# Nanobody recognition of a charged helical face on bS20

The small ribosomal subunit protein bS20 of Chlamydiota poses an awkward problem for a binder. It is helical and very rich in lysine and arginine, as befits a protein that sits against ribosomal RNA. The site considered here mixes basic and acidic side chains with small patches of alanine, valine and leucine. A binder has to cover the nonpolar patches while giving the charges around them suitable partners.

The structures and outcomes below all come from model predictions, and no experiment has tested any of them. Numbering is sequential along each chain as shown, not by an antibody scheme.

Target, bS20: MAEKEAKKKEKRSTAFKRDLQNRKKRADNRVFKSRVRTAIRRFEEVVAKNEQESVAETLSVVYALMDKGVKKGLYKLNMASRTKSRLAAKAARAK

Starting binder, a nanobody: DVQLQASGGGSVQAGGSLRLSCVASQNINDDNLMGWYRQVPGSQRERVALIFVDVERYAGSVEGRFTISRDNAKNSIYLQMNNLKPEDSAVYYCRAYLGRVYWGQGTQVTVSS

Predicted starting complex, target first:
């Protein structure tokens, strides 16, 4: 639903339209970062529960999201690499 | 207790296509890690595909040929299998992490030359 409040929309300036686009981009980036945190939490949960088959799967998802975050410019390469390395060490100890 | 019902298997000639379905007995959402696995008698189950939110992961042997998808409104995930090869013959299982791991009963896929 949620689509059409402004049936008789006023025309808006280019600067206003650009500001709306920037707000949407920032919101989308916040959603992406939230999904990354959820994926990391899921990984840590399965490690803590000793769910061995899920450890590799959740780690693979986190890696994919970290790489996507670097590609999107949301994460620095070094930060993503450190996070991956820290989580990989956790997976190795859980075995 | 959650049940996963897998279906859509069958026999097909090499180069053919099949679509597998897996229906969960409870609601699923994007934050549920789900996937497809397969097993040939005498071997361990191998991961075929995973889906989490907008992330899809595939085994190298099926990448480009298989596509996993999810429809939360139908509590289902799917595996579209194109350009099937005899090596793809196996029992296919769906798997979901919903607080803990659940497995479906499997559906047989047989690809003949």
């Amino acid at each position: 639903m949620a689509e059409k409040e402004a049936k008789k929309k006023e025309k808006r300036s280019t600067a206003f339209k650009r500001d709306l686009q920037n707000r949407k981009k920032r919101a989308d980036n916040r959603v992406f970062k939230s999904r990354v945190r959820t994926a990391i939490r899921r990984f840590e949960e399965v490690v803590a529960k000793n769910e061995q088959e899920s450890v590799a799967e959740t780690l693979s998802v986190v890696y994919a999201l970290m790489d996507k975050g670097v590609k999107k410019g949301l994460y620095k390469l070094n930060m993503a690499s450190r996070t991956k390395s820290r989580l990989a060490a956790k997976a190795a100890r859980a075995k | 207790d959650v049940q996963l019902q897998a279906s859509g298997g069958g026999s097909v000639q090499a180069g053919g296509s099949l679509r597998l379905s897996c229906v969960a007995s409870q609601n699923i959402n994007d934050d549920n890690l789900m996937g497809w696995y397969r097993q040939v008698p005498g071997s361990q189950r191998e991961r075929v595909a995973l889906i989490f939110v907008d992330v899809e992961r595939y085994a190298g042997s099926v990448e480009g040929r298989f596509t996993i998808s999810r429809d939360n409104a139908k509590n289902s995930i799917y595996l579209q299998m194109n350009n099937l090869k005899p090596e793809d013959s196996a029992v296919y299982y769906c798997r979901a992490y919903l607080g803990r791991v659940y497995w479906g009963q499997g559906t047989q896929v047989t690809v003949s030359s």

In the starting model, the binder's CDR1 and CDR2 lie against target residues from Arg35 to Leu65, with binder Phe52 near Thr38, Ala39 and Val61. Its CDR3 reaches the stretch from Arg42 to Ser54. Each mutant is compared with the incumbent, the best design so far.

## The CDR2 edge, beside Ser60 and Ala64

The first mutant carries R57L. In the starting binder, Arg57 sits in CDR2 and hydrogen-bonds to the target's Ser60. R57L appears beneficial to binding in the predictions, and it becomes part of the incumbent. Leu57 now rests against target Ser60, Val61 and Ala64, while binder Arg47 picks up a hydrogen bond to Ser60. Binder Asp54 loses its salt bridge with target Lys68. The likely reason for the gain is that a nonpolar side chain suits Val61 and Ala64 better than a charged one.

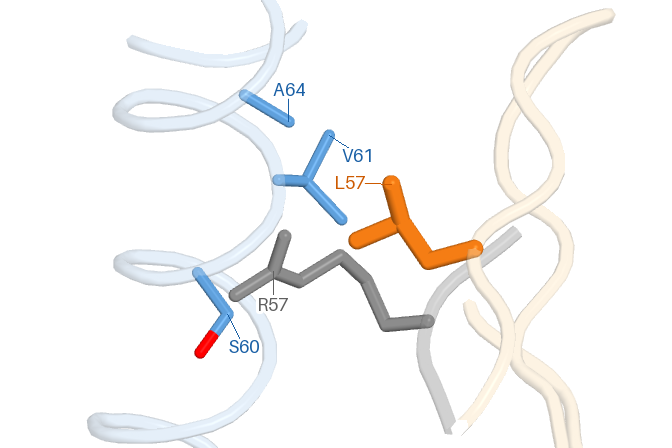
Close-up of R57L, with the old arginine in gray, the new leucine in orange and the target's Ser60, Val61 and Ala64 in blue. Only one of the repeated predictions is pictured each time, with dashes for its possible hydrogen bonds; only those that persist from model to model count as bonds in the text.

## CDR3 and CDR1, around Lys49 and Arg42

The next mutant carries G99K. Gly99, in CDR3, makes only slight contact with the target's Lys49 and Glu51. G99K is predicted to leave the binder an equally good binder, so the incumbent stays as it is. Lys99 grazes the same two target residues, and binder Tyr37 loses its contact with target Glu57. One of Lys99's neighbors repels its charge and the other attracts it, which may be why little changes.

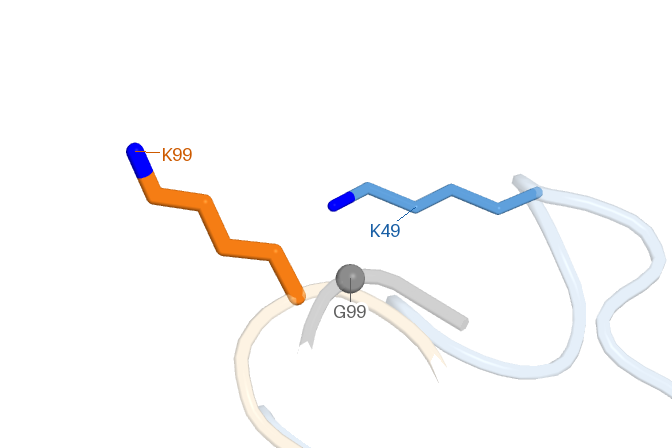
Close-up of G99K, showing the target's Lys49.

D31A moves to CDR1, where the backbone of Asp31 hydrogen-bonds to the target's Arg42. The swap was evaluated for its effect on binding to the target, and the predicted call is strongly unfavorable. The incumbent is kept. The model gives no reliable placement for this mutant, so its new contacts cannot be read. Alanine has the same backbone, so the listed hydrogen bond does not explain the loss by itself. Removing a negative charge near a basic arginine may contribute.

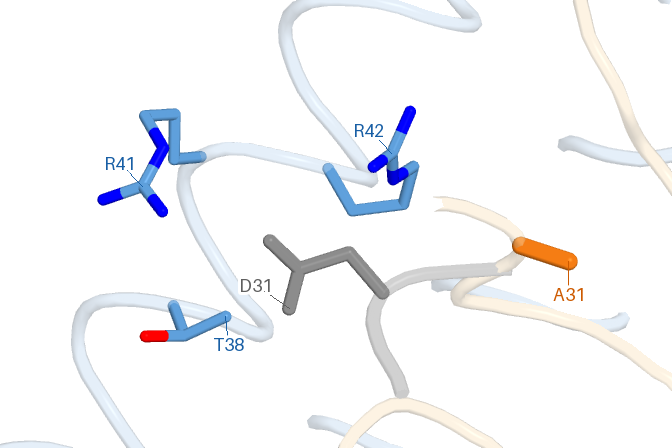
Close-up of D31A, laid onto the earlier design's pose, with the target's Thr38, Arg41 and Arg42.

Y97L returns to CDR3. Tyr97 lies across the target's Arg42, Val46, Glu51 and Ser54. After Y97L, the binder is expected to hold on to the target about as tightly as the incumbent does, and the swap is not carried forward. Leu97 keeps only the contact with Arg42, and binder Arg47 loses its hydrogen bond to target Ser60. The contacts alone would suggest a loss, so they do not explain the neutral result.

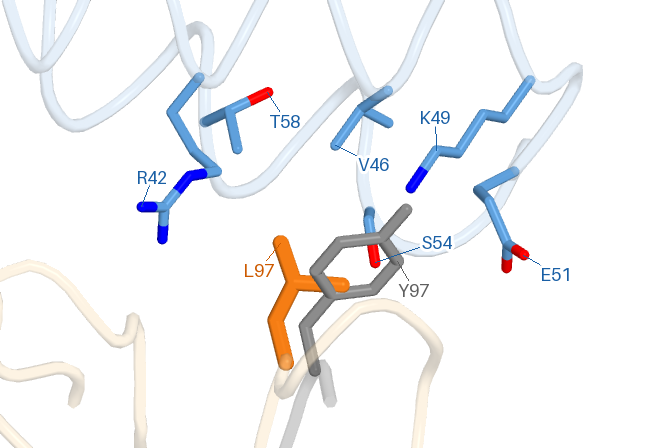
Close-up of Y97L, with the target's Arg42, Val46, Lys49, Glu51, Ser54 and Thr58.

Y97N tests the same tyrosine, with the same starting contacts. If Y97N is introduced into the binder, the prediction is that binding to the target will weaken. Tyr97 therefore stays in the incumbent. Asn97 hydrogen-bonds to target Ser54 but gives up the broad contact, and binder Tyr37 no longer touches target Glu57. A small polar side chain probably covers too little of this surface for one hydrogen bond to make up the difference.

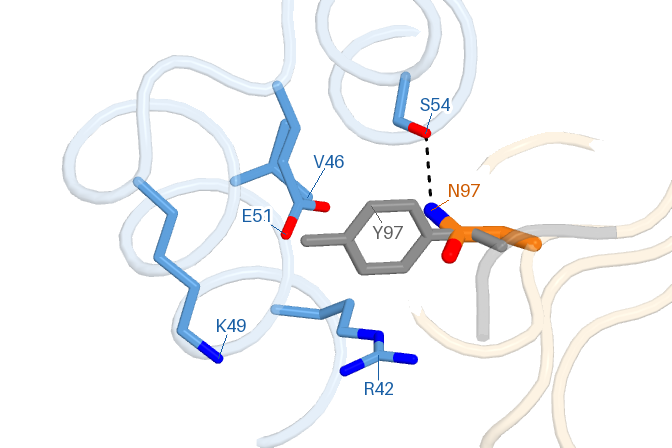
Close-up of Y97N, with the target's Arg42, Val46, Lys49, Glu51 and Ser54.

## Position 57 again, then position 101

L57N goes back to the CDR2 edge, where the incumbent's Leu57 covers target Ser60, Val61 and Ala64. L57N appears detrimental to predicted binding, and the incumbent keeps its leucine. Asn57 hydrogen-bonds to Ser60, while the hydrogen bond from binder Arg47 to that same serine disappears. The swap seems to trade nonpolar cover of Val61 and Ala64 for a polar contact that is worth less.

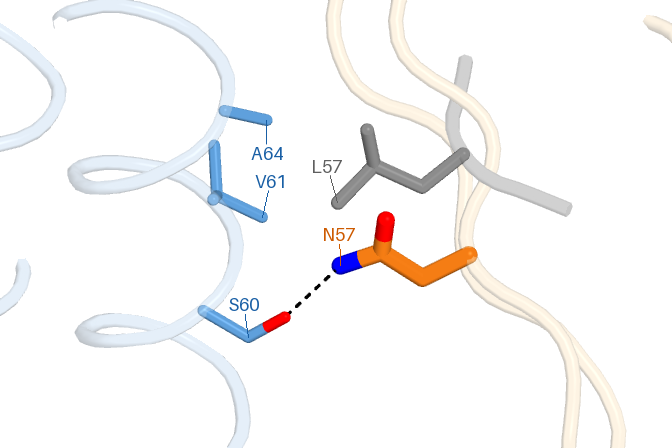
Close-up of L57N, with the target's Ser60, Val61 and Ala64.

V101I concerns the far end of CDR3, where Val101 makes only light contact with the target's Glu51, Glu53 and Ser54. V101I is modelled to leave the binder a weaker binder, and it is dropped. Ile101 presses against Glu53, and binder Arg95 gains a salt bridge with Glu53. Binder Tyr37 loses its contact with target Glu57, and Arg47 its hydrogen bond to Ser60. A larger nonpolar side chain is probably a poor match for such a polar, acidic stretch.

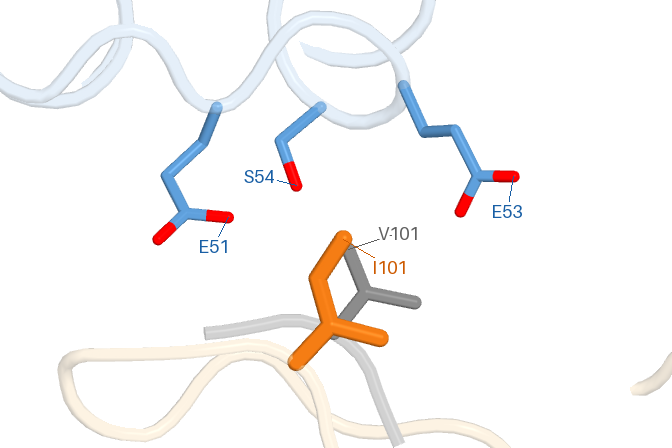
Close-up of V101I, with the target's Glu51, Glu53 and Ser54.

V101T puts a hydroxyl at the same position, which again starts from Val101's light contacts. The swap was evaluated for its effect on binding to the target, and the predicted call is favorable. T101 joins the incumbent. The side chain of Thr101 hydrogen-bonds to target Glu51 and Ser54 and rests against Glu53, while its backbone also hydrogen-bonds to Glu51. Nearby, binder Tyr97 gains a hydrogen bond to target Glu45, Trp103 gains one to Glu53, and Arg100 now contacts Glu51. Threonine is close to valine in size, so the added polarity is the likely source of the gain.

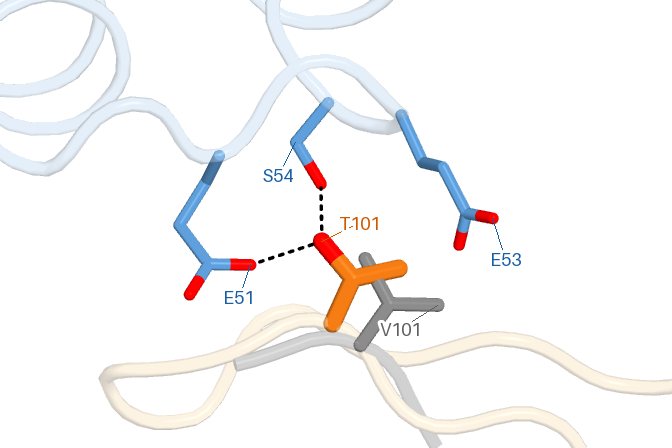
Close-up of V101T, with the target's Glu51, Glu53 and Ser54.

## Tyr97 and Leu33 in the new incumbent

Y97N is now tried beside Thr101. Here Tyr97 lies against target Arg42, Val46 and Glu51 and hydrogen-bonds to Glu45. After Y97N, the binder is predicted to hold on to the target far more loosely than the incumbent does, and the incumbent is unchanged. Asn97 only brushes Val46, Glu51 and Ser54. Binder Leu57 loses contact with target Ala64, Arg95 its hydrogen bond to the backbone of Glu53, and Arg100 its contact with Glu51. Asparagine is probably too small to replace the ring.

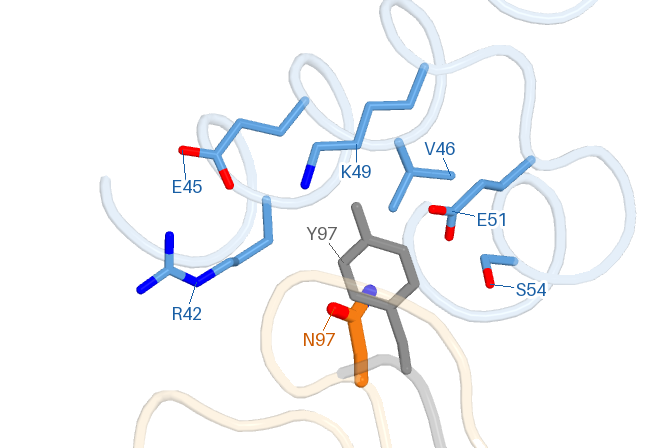
Close-up of Y97N beside Thr101, with the target's Arg42, Glu45, Val46, Lys49, Glu51 and Ser54.

Y97K replaces the same tyrosine, with the same contacts at stake, by a long basic side chain. If Y97K is introduced into the binder, binding to the target is predicted to weaken greatly. The incumbent keeps Tyr97. No dependable pose emerges, so there are no new contacts to describe. The loss of the aromatic ring and a positive charge brought near target Arg42 are plausible causes, even with acidic residues close by.

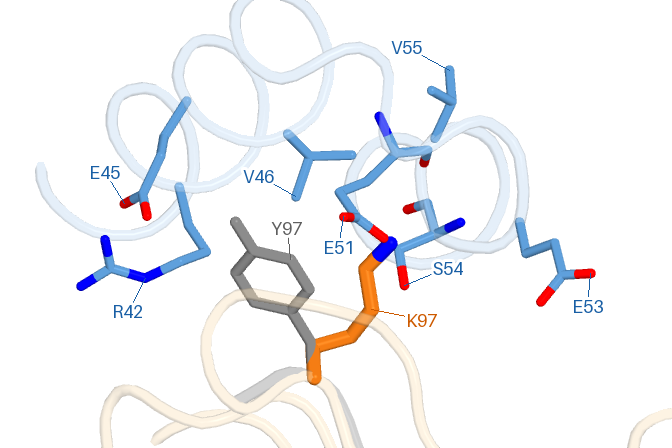
Close-up of Y97K, laid onto the earlier design's pose, with the target's Arg42, Glu45, Val46, Glu51, Glu53, Ser54 and Val55.

L33R alters CDR1, where Leu33 sits against the target's Glu57 and Thr58. L33R appears strongly detrimental to binding in the predictions, and Leu33 remains in place. Again, the model does not settle on a placement it can support. Arginine could in principle pair with Glu57, but its greater bulk and charge probably do not fit where leucine sat.

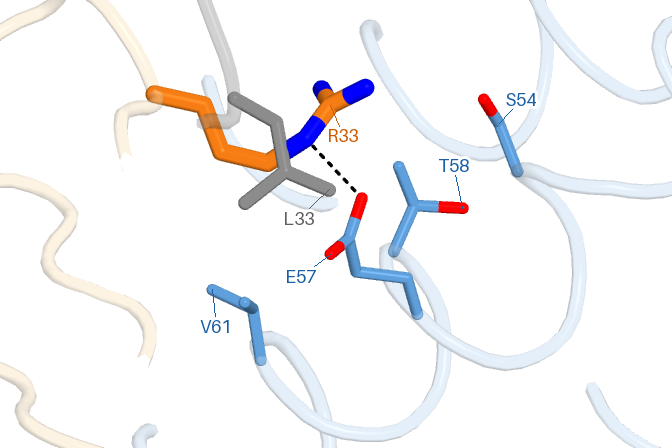
Close-up of L33R, with the target's Ser54, Glu57, Thr58 and Val61.

Y97F keeps the aromatic ring of Tyr97 and removes only its hydroxyl, which hydrogen-bonds to target Glu45. Y97F is expected to leave the binder a weaker binder, so the incumbent stands. Phe97 still covers Arg42, Glu45, Val46 and Glu51, but the hydrogen bond to Glu45 is gone. The backbone of binder Gly99 gains a hydrogen bond to target Lys49, while Arg100 and Thr101 lose contacts with Glu51 and Glu53. The missing hydroxyl is the likeliest reason for the loss.

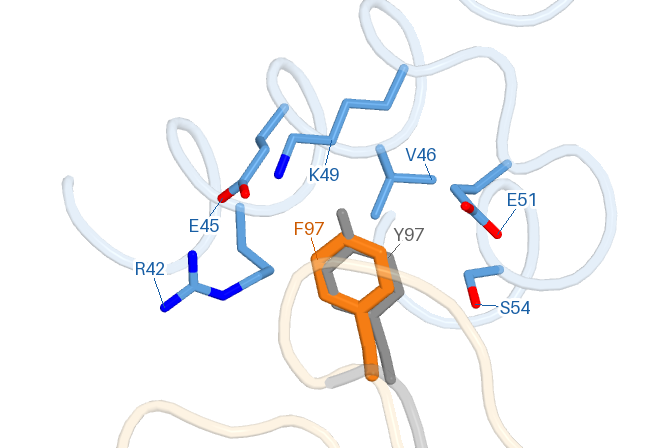
Close-up of Y97F, with the target's Arg42, Glu45, Val46, Lys49, Glu51 and Ser54.

## The CDR2 surface, from Phe52 to Leu57

L57E places an acid where Leu57 covers target Ser60, Val61 and Ala64. The swap was evaluated for its effect on binding to the target, and the predicted call is unfavorable. The incumbent keeps its leucine. Glu57 contacts and hydrogen-bonds to Ser60 but leaves Val61 and Ala64. Arg47 loses its hydrogen bond to Ser60, and the CDR3 contacts shift much as they do in the Y97F mutant. A charged side chain is probably a poor substitute beside this nonpolar patch.

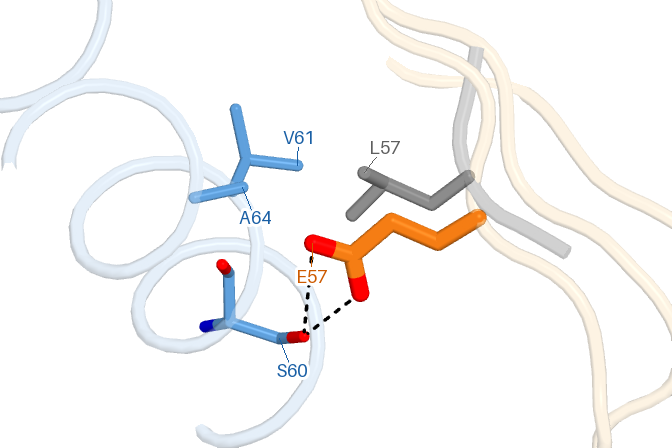
Close-up of L57E, with the target's Ser60, Val61 and Ala64.

F52Y adds a hydroxyl to Phe52, which lies against target Thr38, Ala39, Arg42 and Val61. After F52Y, the binder is modelled as holding on to the target more loosely than the incumbent does, and Phe52 stays. Tyr52 keeps the contacts with Ala39, Arg42 and Val61, and its side chain hydrogen-bonds to the backbone of Thr38. Binder Trp103 loses its hydrogen bond to target Glu53. The extra polar group may cost more in this partly nonpolar setting than its new hydrogen bond returns.

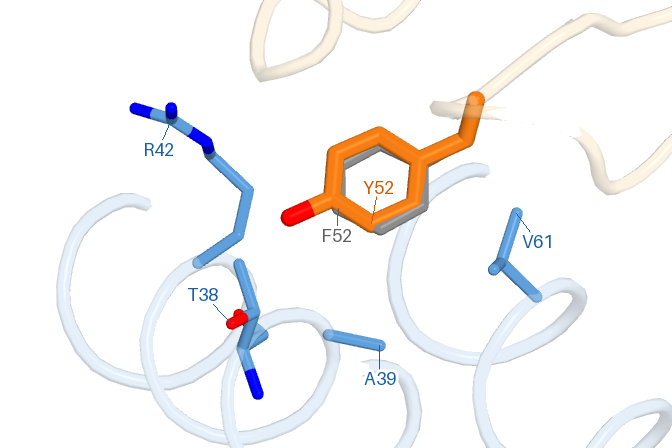
Close-up of F52Y, with the target's Thr38, Ala39, Arg42 and Val61.

L57R restores the starting binder's arginine in place of Leu57 and its contacts with Ser60, Val61 and Ala64. If L57R is introduced into the binder, the expectation is that binding to the target will weaken. The swap is not kept. Arg57 hydrogen-bonds to Ser60 and still touches Ala64, but it loses Val61, which binder Val55 now contacts instead. Leu33, Arg47 and Arg100 each lose a contact with the target. This is the reverse of the first swap, and the same preference for a nonpolar side chain probably applies.

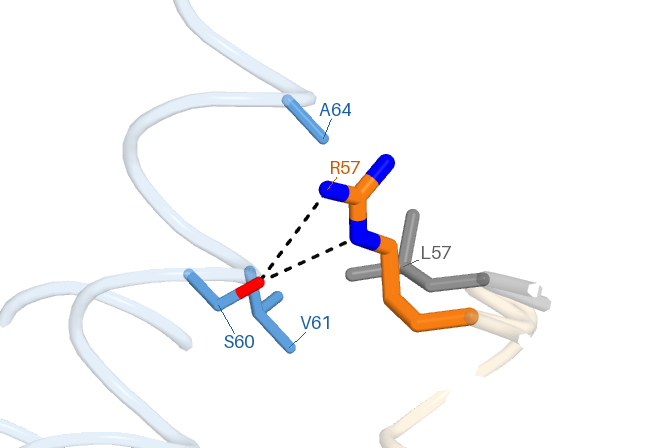
Close-up of L57R, with the target's Ser60, Val61 and Ala64.

D54G removes a whole side chain from CDR2. Asp54 contacts the target's Arg35 and forms a salt bridge with it. D54G appears strongly beneficial to binding in the predictions, and Gly54 enters the incumbent. Gly54 hardly meets Arg35. Around it, binder Leu33 shifts from target Thr58 to Ser54, Phe52 trades Thr38 for Thr58, Val53 gains Thr38, and Arg47 loses its hydrogen bond to Ser60. Losing a salt bridge would normally be expected to hurt, so the contacts do not explain the size of this gain.

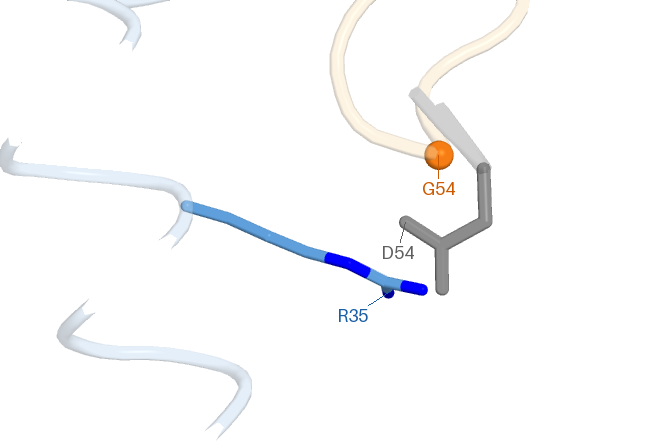
Close-up of D54G, with the target's Arg35.

## CDR3 beside Glu45 and Glu51

R100K exchanges one basic residue for another in CDR3, where Arg100 has only a marginal contact with the target's Glu51. R100K is predicted to leave the binder an equally good binder, and the incumbent is retained. Lys100 meets Glu51 just as lightly. With the charge unchanged and so little contact, a neutral result is unsurprising.

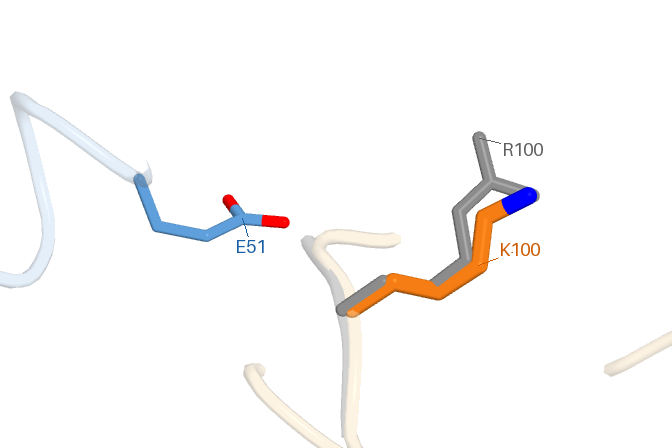
Close-up of R100K, with the target's Glu51.

Y97K is tried once more, now beside Gly54. Tyr97 contacts target Arg42, Glu45, Val46 and Glu51 and hydrogen-bonds to Glu45. The swap was evaluated for its effect on binding to the target, and the predicted call is unfavorable. Tyr97 stays. Lys97 forms a salt bridge with Glu51 but lies close to Lys49, which carries the same charge. Leu33, Phe52 and Gly99 each lose a contact with the target. One new charge pair probably does not make up for the lost aromatic cover and the nearby repulsion.

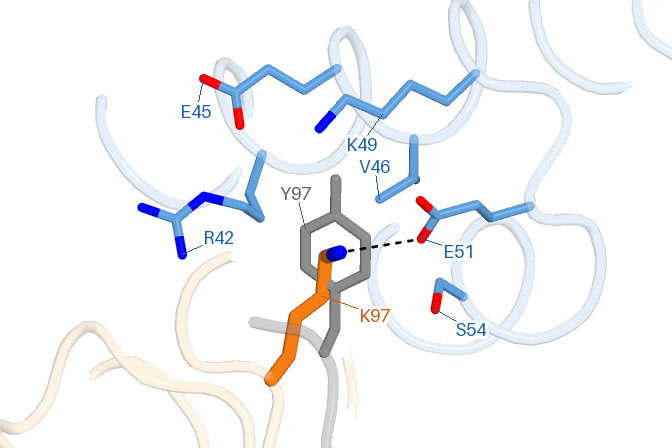
Close-up of Y97K beside Gly54, with the target's Arg42, Glu45, Val46, Lys49, Glu51 and Ser54.

## The resulting design

The best design combines R57L, V101T and D54G. It is predicted to bind far better than the starting binder, and its modelled interface is confident.

Final binder: DVQLQASGGGSVQAGGSLRLSCVASQNINDDNLMGWYRQVPGSQRERVALIFVGVELYAGSVEGRFTISRDNAKNSIYLQMNNLKPEDSAVYYCRAYLGRTYWGQGTQVTVSS

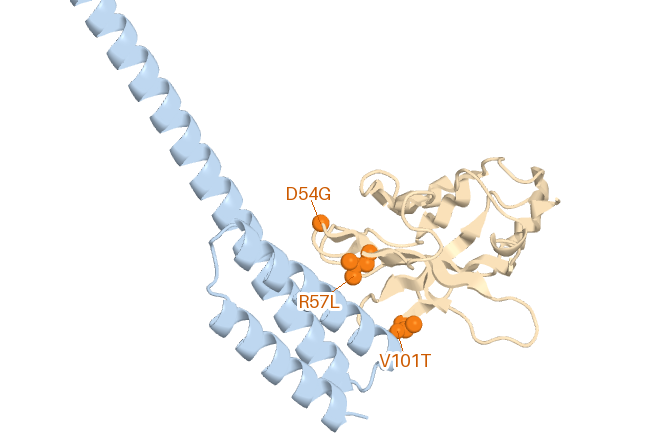
The whole final complex, with the target in pale blue, the binder in pale orange and the side chains that differ from the start as orange spheres.

## What this target wants from a binder

The predictions favor a nonpolar CDR2 surface over the target's Ala39, Val61 and Ala64. At position 57, leucine is preferred to arginine, asparagine and glutamate, even though all three can hydrogen-bond to Ser60. At position 52, phenylalanine is preferred to tyrosine. Leu33 in CDR1 also appears to matter, although arginine is the only replacement tried there.

CDR3 needs more polarity. Position 97 favors tyrosine, whose ring covers Arg42 and Val46 and whose hydroxyl can reach Glu45. Asparagine and lysine are predicted to be worse in each background tried, and so is phenylalanine beside Thr101. Leucine looks neutral, but it was tried only before Thr101 was present. At position 101, near Glu51, Glu53 and Ser54, threonine is favored over valine, and isoleucine is disfavored.

Asp31 seems worth keeping near Arg42, though the reason is uncertain. Gly54 is strongly favored over aspartate, which is a reminder that a visible salt bridge need not be a net benefit. Positions 99 and 100 look tolerant of the single swap tried at each, so they offer little leverage. On this site, the predictions advise against giving up nonpolar or aromatic cover for a single polar contact, and against placing a lysine at position 97, close to the target's own basic residues.